# Nanobody substitutions against Protein PRY1

The target is Protein PRY1 from Orbiculariae, possibly a single domain of it.

Target sequence: MYLLEASVGLFRELWEKLDVLLSDVFDWVFSLNLFDLDLDYLEDESPVEMVDIKRETFNAHNNYRTIHGCPPLVMSEELSTMAQGWADKLAEKGFLQYSENPGLGENISLVDLEQPSKKGEQVVKEWYKEINNYNYSKPGWKRGAYHVSQLLWKSTTEIGVGVAKIPGQNKAYVVVNYRPAGNNNMPGEFERNVLPPQKMQMPDNNANMRKNINRR

Starting nanobody (VHH), numbered sequentially along the chain: EVQLVESGGGLVRAGGSLRLSCAASLRNPGFSIEQYGWFRQDPGKEREFVAAIWASTGITSYPDSVKGRFTISKDNARNAVYLQMNNLKPEDTAVYYCAVVVPAPGALKPPIYWGQGTQVTVSS

A model of the two together, with the target as the first chain:
Amino acid sequence: MYLLEASVGLFRELWEKLDVLLSDVFDWVFSLNLFDLDLDYLEDESPVEMVDIKRETFNAHNNYRTIHGCPPLVMSEELSTMAQGWADKLAEKGFLQYSENPGLGENISLVDLEQPSKKGEQVVKEWYKEINNYNYSKPGWKRGAYHVSQLLWKSTTEIGVGVAKIPGQNKAYVVVNYRPAGNNNMPGEFERNVLPPQKMQMPDNNANMRKNINRR
Amino acid sequence: EVQLVESGGGLVRAGGSLRLSCAASLRNPGFSIEQYGWFRQDPGKEREFVAAIWASTGITSYPDSVKGRFTISKDNARNAVYLQMNNLKPEDTAVYYCAVVVPAPGALKPPIYWGQGTQVTVSS
Repeated sequence: MYLLEASVGLFRELWEKLDVLLSDVFDWVFSLNLFDLDLDYLEDESPVEMVDIKRETFNAHNNYRTIHGCPPLVMSEELSTMAQGWADKLAEKGFLQYSENPGLGENISLVDLEQPSKKGEQVVKEWYKEINNYNYSKPGWKRGAYHVSQLLWKSTTEIGVGVAKIPGQNKAYVVVNYRPAGNNNMPGEFERNVLPPQKMQMPDNNANMRKNINRR
Repeated sequence: EVQLVESGGGLVRAGGSLRLSCAASLRNPGFSIEQYGWFRQDPGKEREFVAAIWASTGITSYPDSVKGRFTISKDNARNAVYLQMNNLKPEDTAVYYCAVVVPAPGALKPPIYWGQGTQVTVSS
């Protein structure tokens, strides 16, 4: 109950517990108000590092979406539970397989936990690099842009993140579920949902008007 | 849509080595491979995961049974995947299958495509 609000300065002694609780705060605010939780210490089966990766992945999505003028995604406990269940299965299986959850978008990666960078940010950065394969002048499905087009899908509103370490290895699966699903290749859908960075719009709308006028 | 052809299997003594190869043919040039993998199967059993490599990052994973003995590698330009198998043991005897995951547009989830398999036999 008060651990979330006690972040205002009462937690200097409880930094380890605060990090776990802060990772869960977004989930609690949006999804767990309806349940009585043992708030003392959530016995989270995910290591603290996995919780950090979930938070980093979520924040990085919204950072890139802001660059492209997309509304921020809202974390969904339902989608995160589904993504976590699938991440756990992938860690057990050891190979990529997309879930059969109908109507959800899904991005999956394996991240190396030995790297010095923030791992969730790195996962999303690798997805975002795919933007170099996307041509805004010819919107549509693009080779090598599957992850980035879902990341930036404007009409997607909810996200869920699951992270699972492969036993005995310093690697983790990151599973992200999206609702509504992106990557809809019906006419017009990519054009409406995969937008260029806002600061890279044509700075002079009159350039198009000058072209039309000067065709005489 | 995707055709996979394995090669390099055969008979080898315990302690020996083999290198498996698999080439994928993608009918649609707008598609690319997201992950390559190797699996193996004894008759009457389910397929067992052996190795995976991600096309974009090169990150690999292995189960404990082959870790340190097997090495997966890829050549994205040729849509090819390889498995170097060292210090082979009789329990490595199986049919080995390559597999790929190829992204698909829309809400469809990418399937796993499988090869026809190549036999590896390790004699004592």

All structures and outcomes here are computed rather than measured, with each effect judged by comparing predicted interfaces.

## 1. Phe31Lys

Phe31, in the binder's CDR1, rests against the target's Trp141. The mutant is neither a better nor a poorer predicted binder than the starting design, which remains the working design.

Lys31 leaves Trp141 and only grazes the target's Arg143, while the backbone of binder Gly30 gains a hydrogen bond to that arginine. The aromatic contact may be dispensable, or the new bond may make up for it.

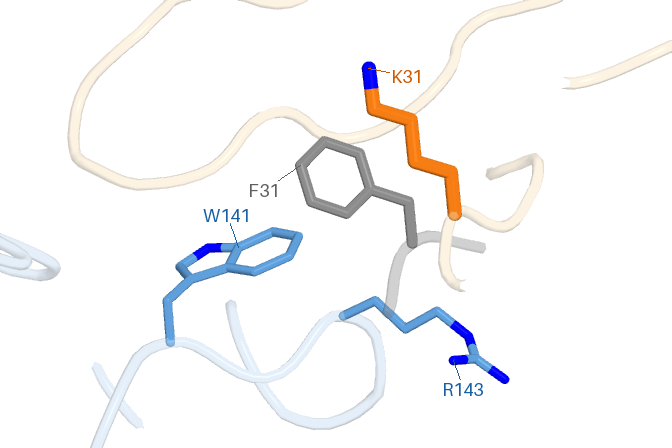
Phe31Lys with target Trp141 and Arg143; in the close-ups, the old side chain is gray, the new one orange and the target's residues blue. Only one of the repeated predictions is pictured each time, with dashes for its possible hydrogen bonds; a bond that most other predictions lack is treated as absent in the text.

## 2. Ser32Ile

Ser32 of CDR1 lies against the target's Arg143. Isoleucine here is computed to be roughly neutral and is not kept.

Ile32 meets the same arginine, and binder Phe31 now does too, but binder Val101 loses contact with target Tyr98. The extra nonpolar bulk seems to redistribute the packing without improving it.

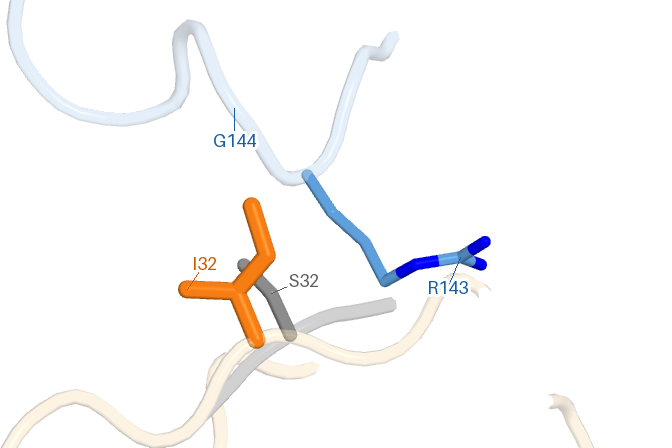
Ser32Ile beside target Arg143 and Gly144.

## 3. Thr60Ser

Thr60, in CDR2, makes only glancing contact with the target's Lys171. The mutant is a poorer predicted binder, so threonine stays.

Ser60 is just as peripheral, and binder Glu34 even gains a hydrogen bond to target Tyr146, so the contacts do not explain the decline. One possibility is that threonine's branched side chain helps hold the local backbone in an extended shape.

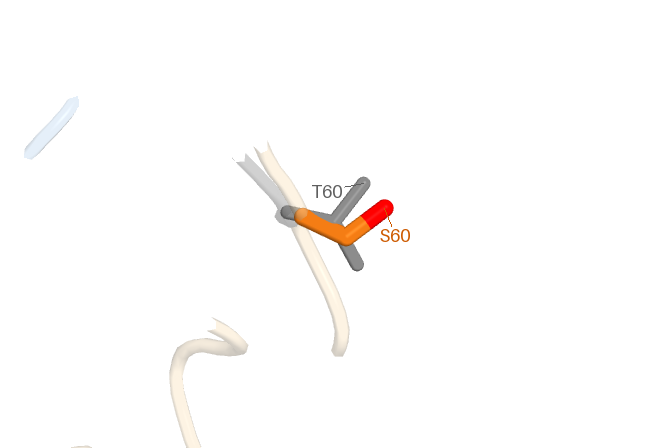
Thr60Ser, with no target residue near enough to be drawn.

## 4. Gln35Glu

Gln35 of CDR1 sits against the target's Leu96 and hydrogen-bonds to its backbone. The substitution is computed to be unfavorable and is dropped.

Glu35 keeps both interactions and also reaches target Phe95. Its shape is nearly that of glutamine, so charge is the likely problem: a carboxylate is costly to strip of water, and these nonpolar neighbors offer no opposite charge in return.

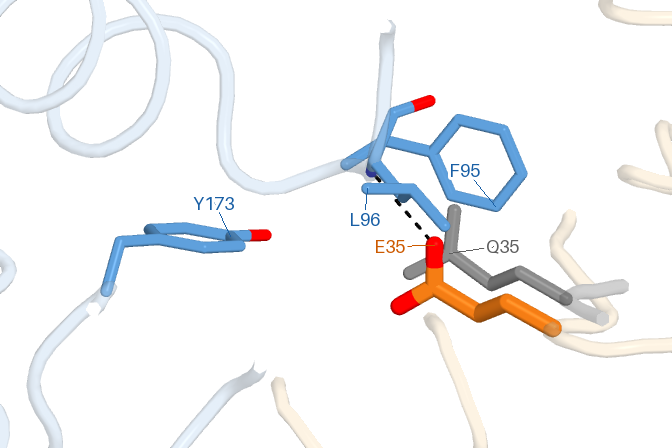
Gln35Glu with target Phe95, Leu96 and Tyr173.

## 5. Val101Leu

In CDR3, Val101 contacts the target's Leu96 and Tyr98. Predicted binding is essentially unchanged with leucine, and the working design keeps valine.

Leu101 has the same partners, and binder Leu108 picks up a contact with target Gly103. This nonpolar patch appears to accept either aliphatic side chain, with no reward for the extra carbon.

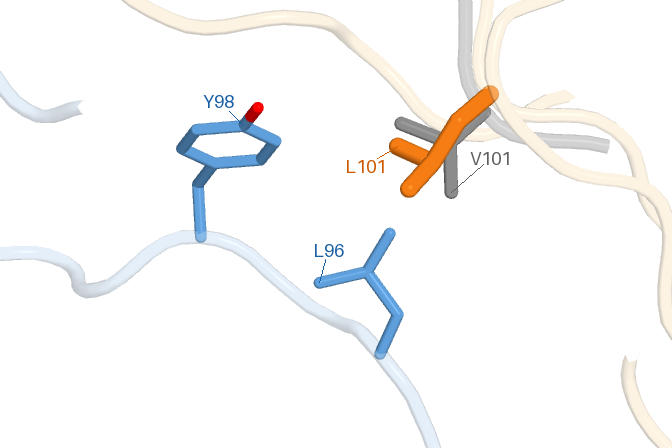
Val101Leu against target Leu96 and Tyr98.

## 6. Gly30Phe

Gly30, in CDR1, barely reaches the target's Trp141 and Arg143. The mutant is a better predicted binder and becomes the working design.

Phe30 settles against Trp141. A sizable side chain in place of flexible glycine may steady the loop and cover some nearby target surface, though this result does not show that an aromatic ring is required.

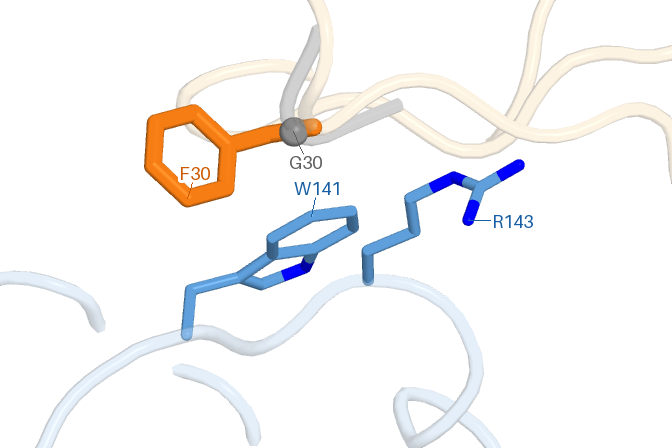
Gly30Phe near target Trp141 and Arg143.

## 7. Phe30Leu + Ile112Gln

Binder Phe30 leans on the target's Trp141, and Ile112 in CDR3 lies across the target's Phe95 and Gln97. Together the substitutions are computed to be favorable, and both enter the working design.

Leu30 still contacts Trp141. Gln112 retains isoleucine's partners and adds a hydrogen bond to the backbone of target Leu96, while binder Ser61 loses its bond to the backbone of target Gly94. An amide that can both pack and pair with the target's main chain plausibly suits this loop, but neither substitution is tested alone, so the credit cannot be assigned.

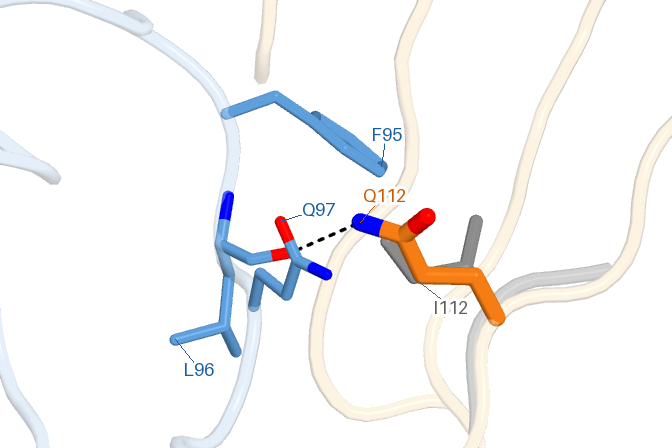
Ile112Gln with target Phe95, Leu96 and Gln97.

## 8. Gln35Ala

In the working design, Gln35 touches the target's Phe95 and Leu96 and hydrogen-bonds to the Leu96 backbone. Alanine makes this a better predicted binder and is carried forward.

Ala35 gives up the bond but still contacts both residues. Binder Ser61 gains a hydrogen bond to target Gln169, while binder Trp54 leaves target Ile108 and binder Gln112 leaves target Phe95. A methyl group may fit this nonpolar spot more comfortably than a long polar side chain. With Gln112 also bonding to the Leu96 backbone, the bond from position 35 may have become expendable.

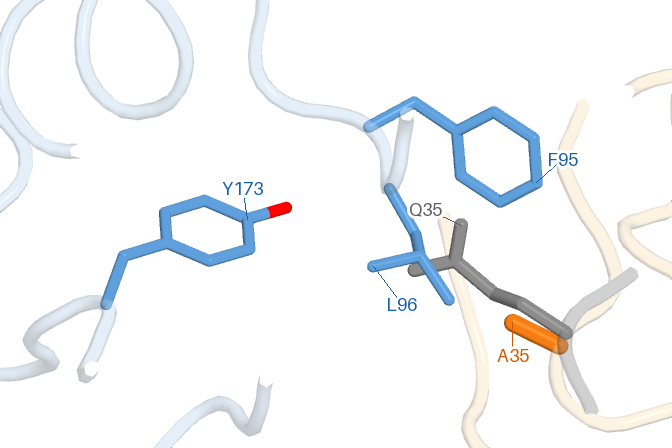
Gln35Ala with target Phe95, Leu96 and Tyr173.

## 9. Leu30Tyr

Binder Leu30 now only brushes the target's Trp141 and Arg143. The substitution is computed to make no appreciable difference, so leucine remains.

Tyr30 restores firm contact with Trp141 to no evident benefit. The earlier gain over glycine may therefore owe more to having a substantial side chain in the loop than to pairing aromatic rings.

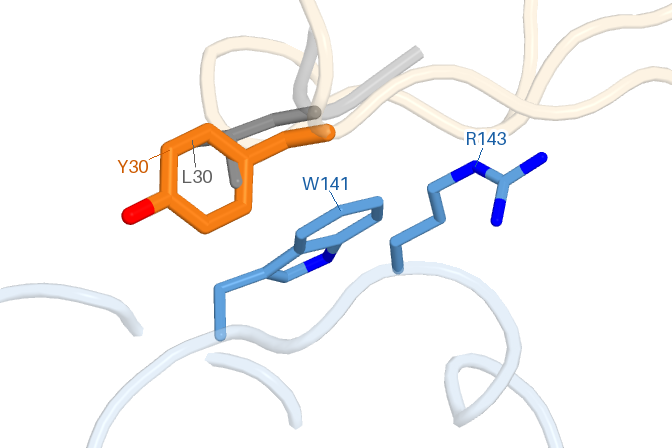
Leu30Tyr near target Trp141 and Arg143.

## 10. Leu30Ser + Glu34Gly

Leu30 skims the target's Trp141 and Arg143. Glu34, also in CDR1, contacts the target's Leu96, Tyr98 and His147 and hydrogen-bonds to the latter two. This mutant is a far poorer predicted binder and is discarded.

The prediction gives no reliable placement for the binder, so new contacts cannot be described. Losing Glu34 is the likelier cause, since glycine removes a well-connected polar anchor and loosens the backbone. Serine at position 30 could also contribute.

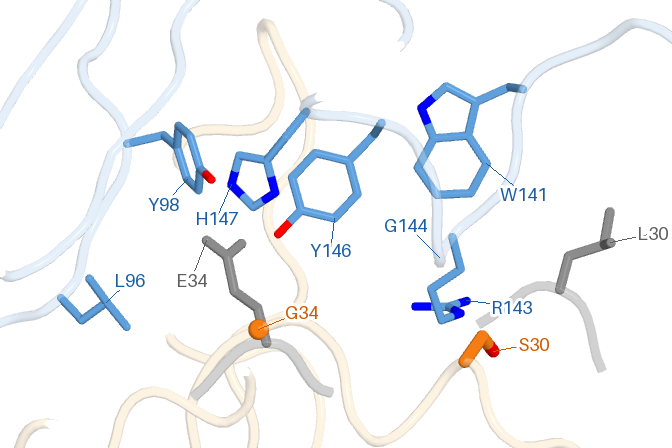
Glu34Gly + Leu30Ser with target Leu96, Tyr98, Trp141, Arg143, Gly144, Tyr146 and His147.

## 11. Leu108Thr + Pro110Val

Both positions are in CDR3. Leu108 lightly touches the target's Gly103 and Tyr146, and Pro110 nestles against the target's Tyr98 and Tyr146. The pair is computed to be strongly unfavorable, and neither substitution is kept.

Thr108 makes only faint contacts, with target residues 104–106, Ala181 and Gly182. Val110 holds Tyr98 but loses Tyr146. Binder Lys109 also loses its hydrogen bond to the backbone of target Ser99, and binder Ala35 and Thr57 part from target Phe95 and Glu126, respectively. Such scattered losses suggest that the loop changes shape and shifts the binder, perhaps for want of proline's rigidity, although either substitution could be responsible.

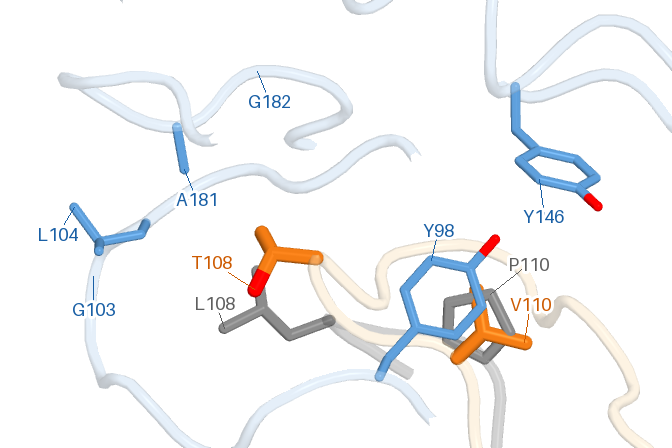
Leu108Thr + Pro110Val with target Tyr98, Gly103, Leu104, Tyr146, Ala181 and Gly182.

## 12. Ala35Gly + Ala104Leu

Binder Ala35 fits against the target's Phe95 and Leu96, while Ala104 in CDR3 hardly touches the target's Trp141. The result is a poorer predicted binder, and the working design stands.

Gly35 keeps just a trace of contact with Phe95, and the new leucine gets no better hold on Trp141. Binder Pro103 loses Trp141, and binder Lys109 loses its salt bridge to target Glu106. Removing the methyl group at position 35 probably leaves a gap, but the disturbance in CDR3 may matter too.

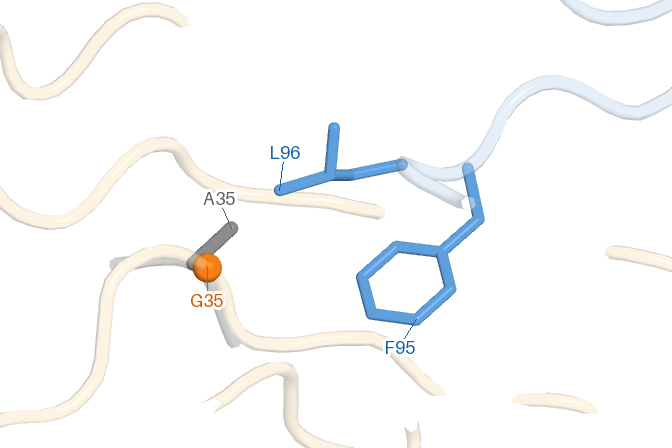
Ala35Gly with target Phe95 and Leu96.

## 13. Ala35Leu + Ala99Gly

Ala35 contacts the target's Phe95 and Leu96, and Ala99 in CDR3 also meets Phe95. Changing both gives a much poorer predicted binder, so the alanines stay.

Leu35 touches only Leu96, and Gly99 has no consistent target contact. Binder Ala52 comes off Phe95 as well, binder Glu34 comes off Leu96, and the hydrogen bond from binder Ser61 to target Gln169 disappears. The pocket around Phe95 seems to open up, whether through crowding by leucine, a cavity left by glycine, or both.

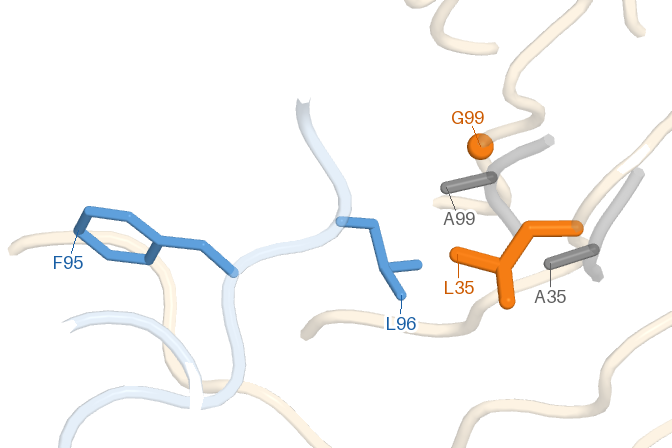
Ala35Leu + Ala99Gly with target Phe95 and Leu96.

## 14. Leu30Met + Ala104Leu

Binder Leu30 is at the fringe of the target's Trp141 and Arg143, and binder Ala104 is at the fringe of Trp141. The mutant is a comparable predicted binder and is not adopted.

Met30 just grazes Arg143, the leucine at 104 scarcely meets Trp141, and binder Pro103 again loses that tryptophan. Both positions appear tolerant of these side chains. This makes Ala35Gly the likelier cause of the decline in mutant 12, though the differing partner substitution leaves some doubt.

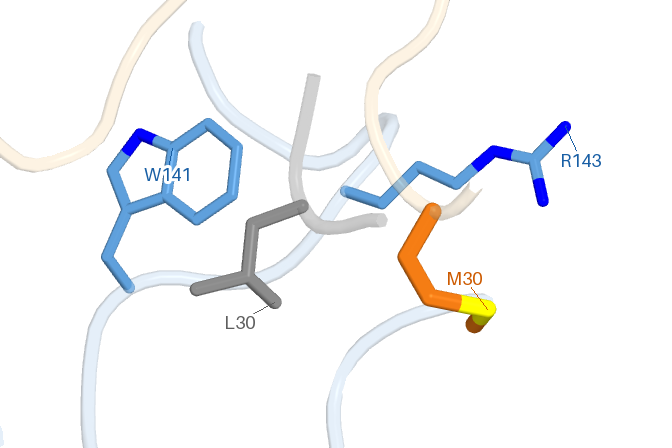
Leu30Met near target Trp141 and Arg143.

## 15. Tyr36Val

Tyr36 of CDR1 has only marginal contact with the target's Phe95. Valine is computed to be unfavorable, and tyrosine is retained.

Val36 is equally marginal, and binder Pro103 gains both packing and a backbone hydrogen bond with target Arg143. These contacts do not account for the outcome. The large ring may instead support the binder's own loops.

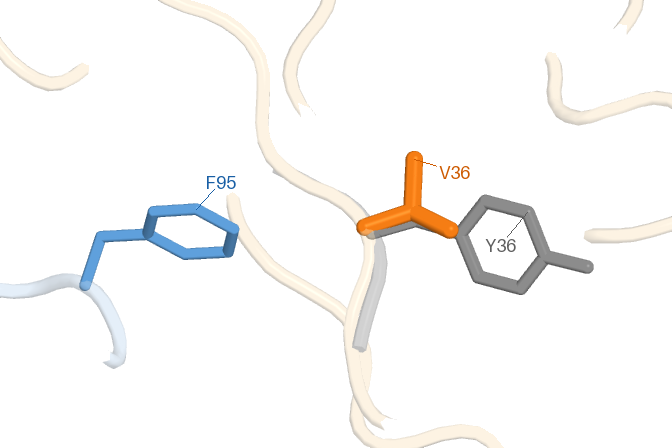
Tyr36Val with target Phe95.

## 16. Ser61Asn + Ala99Leu

Ser61 in CDR2 hydrogen-bonds to the target's Gln169, and Ala99 in CDR3 abuts the target's Phe95. The combination is computed to be about neutral, leaving the working design as it is.

Asn61 keeps the bond to Gln169, adds one to the backbone of target Gly94 and touches target Leu110. Leu99 still meets Phe95. The added contacts bring no net predicted gain, perhaps because the larger side chains carry offsetting costs.

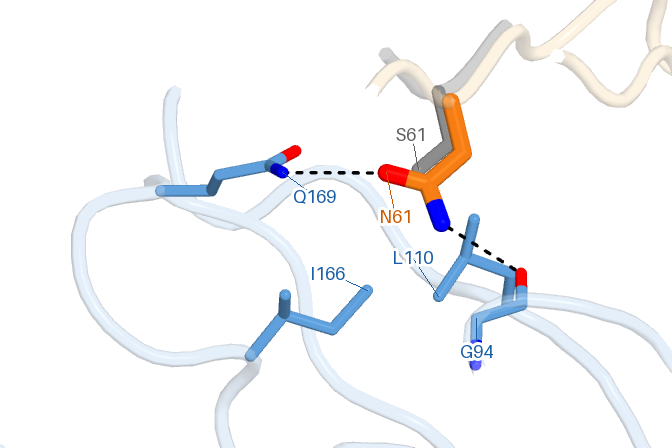
Ser61Asn with target Gly94, Leu110, Ile166 and Gln169.

## The best design

The best design is mutant 8, which carries Gly30Leu + Gln35Ala + Ile112Gln relative to the start. It is a far better predicted binder than the starting nanobody, and its interface is modelled with confidence.

Final sequence: EVQLVESGGGLVRAGGSLRLSCAASLRNPLFSIEAYGWFRQDPGKEREFVAAIWASTGITSYPDSVKGRFTISKDNARNAVYLQMNNLKPEDTAVYYCAVVVPAPGALKPPQYWGQGTQVTVSS

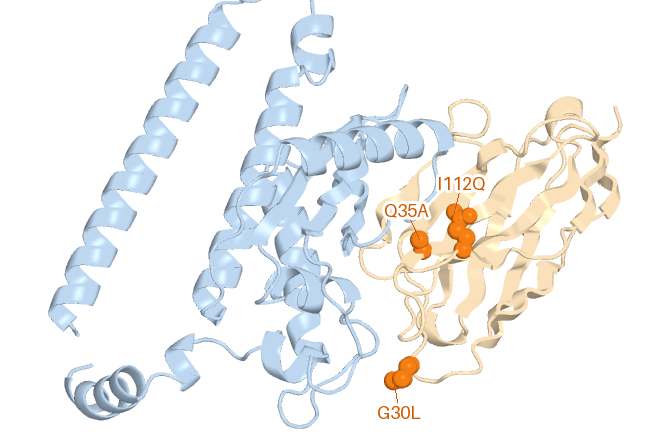
The whole final complex, with the target in pale blue, the binder in pale orange and the side chains that differ from the start as orange spheres.

## What PRY1 wants from a binder

The predictions favor close nonpolar packing around the target loop bearing Phe95, Leu96 and Tyr98. Binder Ala35, Phe39, Phe49, Ala52, Ala99 and Val101 surround Phe95, while Trp54 covers target Leu96, Leu110 and Tyr173. Alanine is the preferred residue among those tried at position 35, and position 101 accepts valine or leucine.

The favored design sets polar anchors around this core. Binder Glu34 bonds to target Tyr98 and His147, Gln112 to the Leu96 backbone, and Ser61 and the Tyr62 backbone to Gln169. Binder Lys109 pairs with target Glu106 and bonds to the backbone of Ser99 and Asn101. The CDR3 prolines at 103, 105 and 110 supply rigid surfaces for the target's Trp141, Tyr146 and Tyr98. At the rim, position 30 appears to prefer a sizable, largely nonpolar side chain to glycine, while positions 31 and 32 tolerate the changes tried.

The predictions disfavor a negative charge at position 35, as well as Thr60Ser and Tyr36Val, even though those two positions hardly touch the target. Glycine at 34, 35 or 99, leucine at 35, and the replacement of Leu108 and Pro110 also look best avoided, though that evidence comes only from paired substitutions. Extra contacts alone do not reliably make a better predicted binder.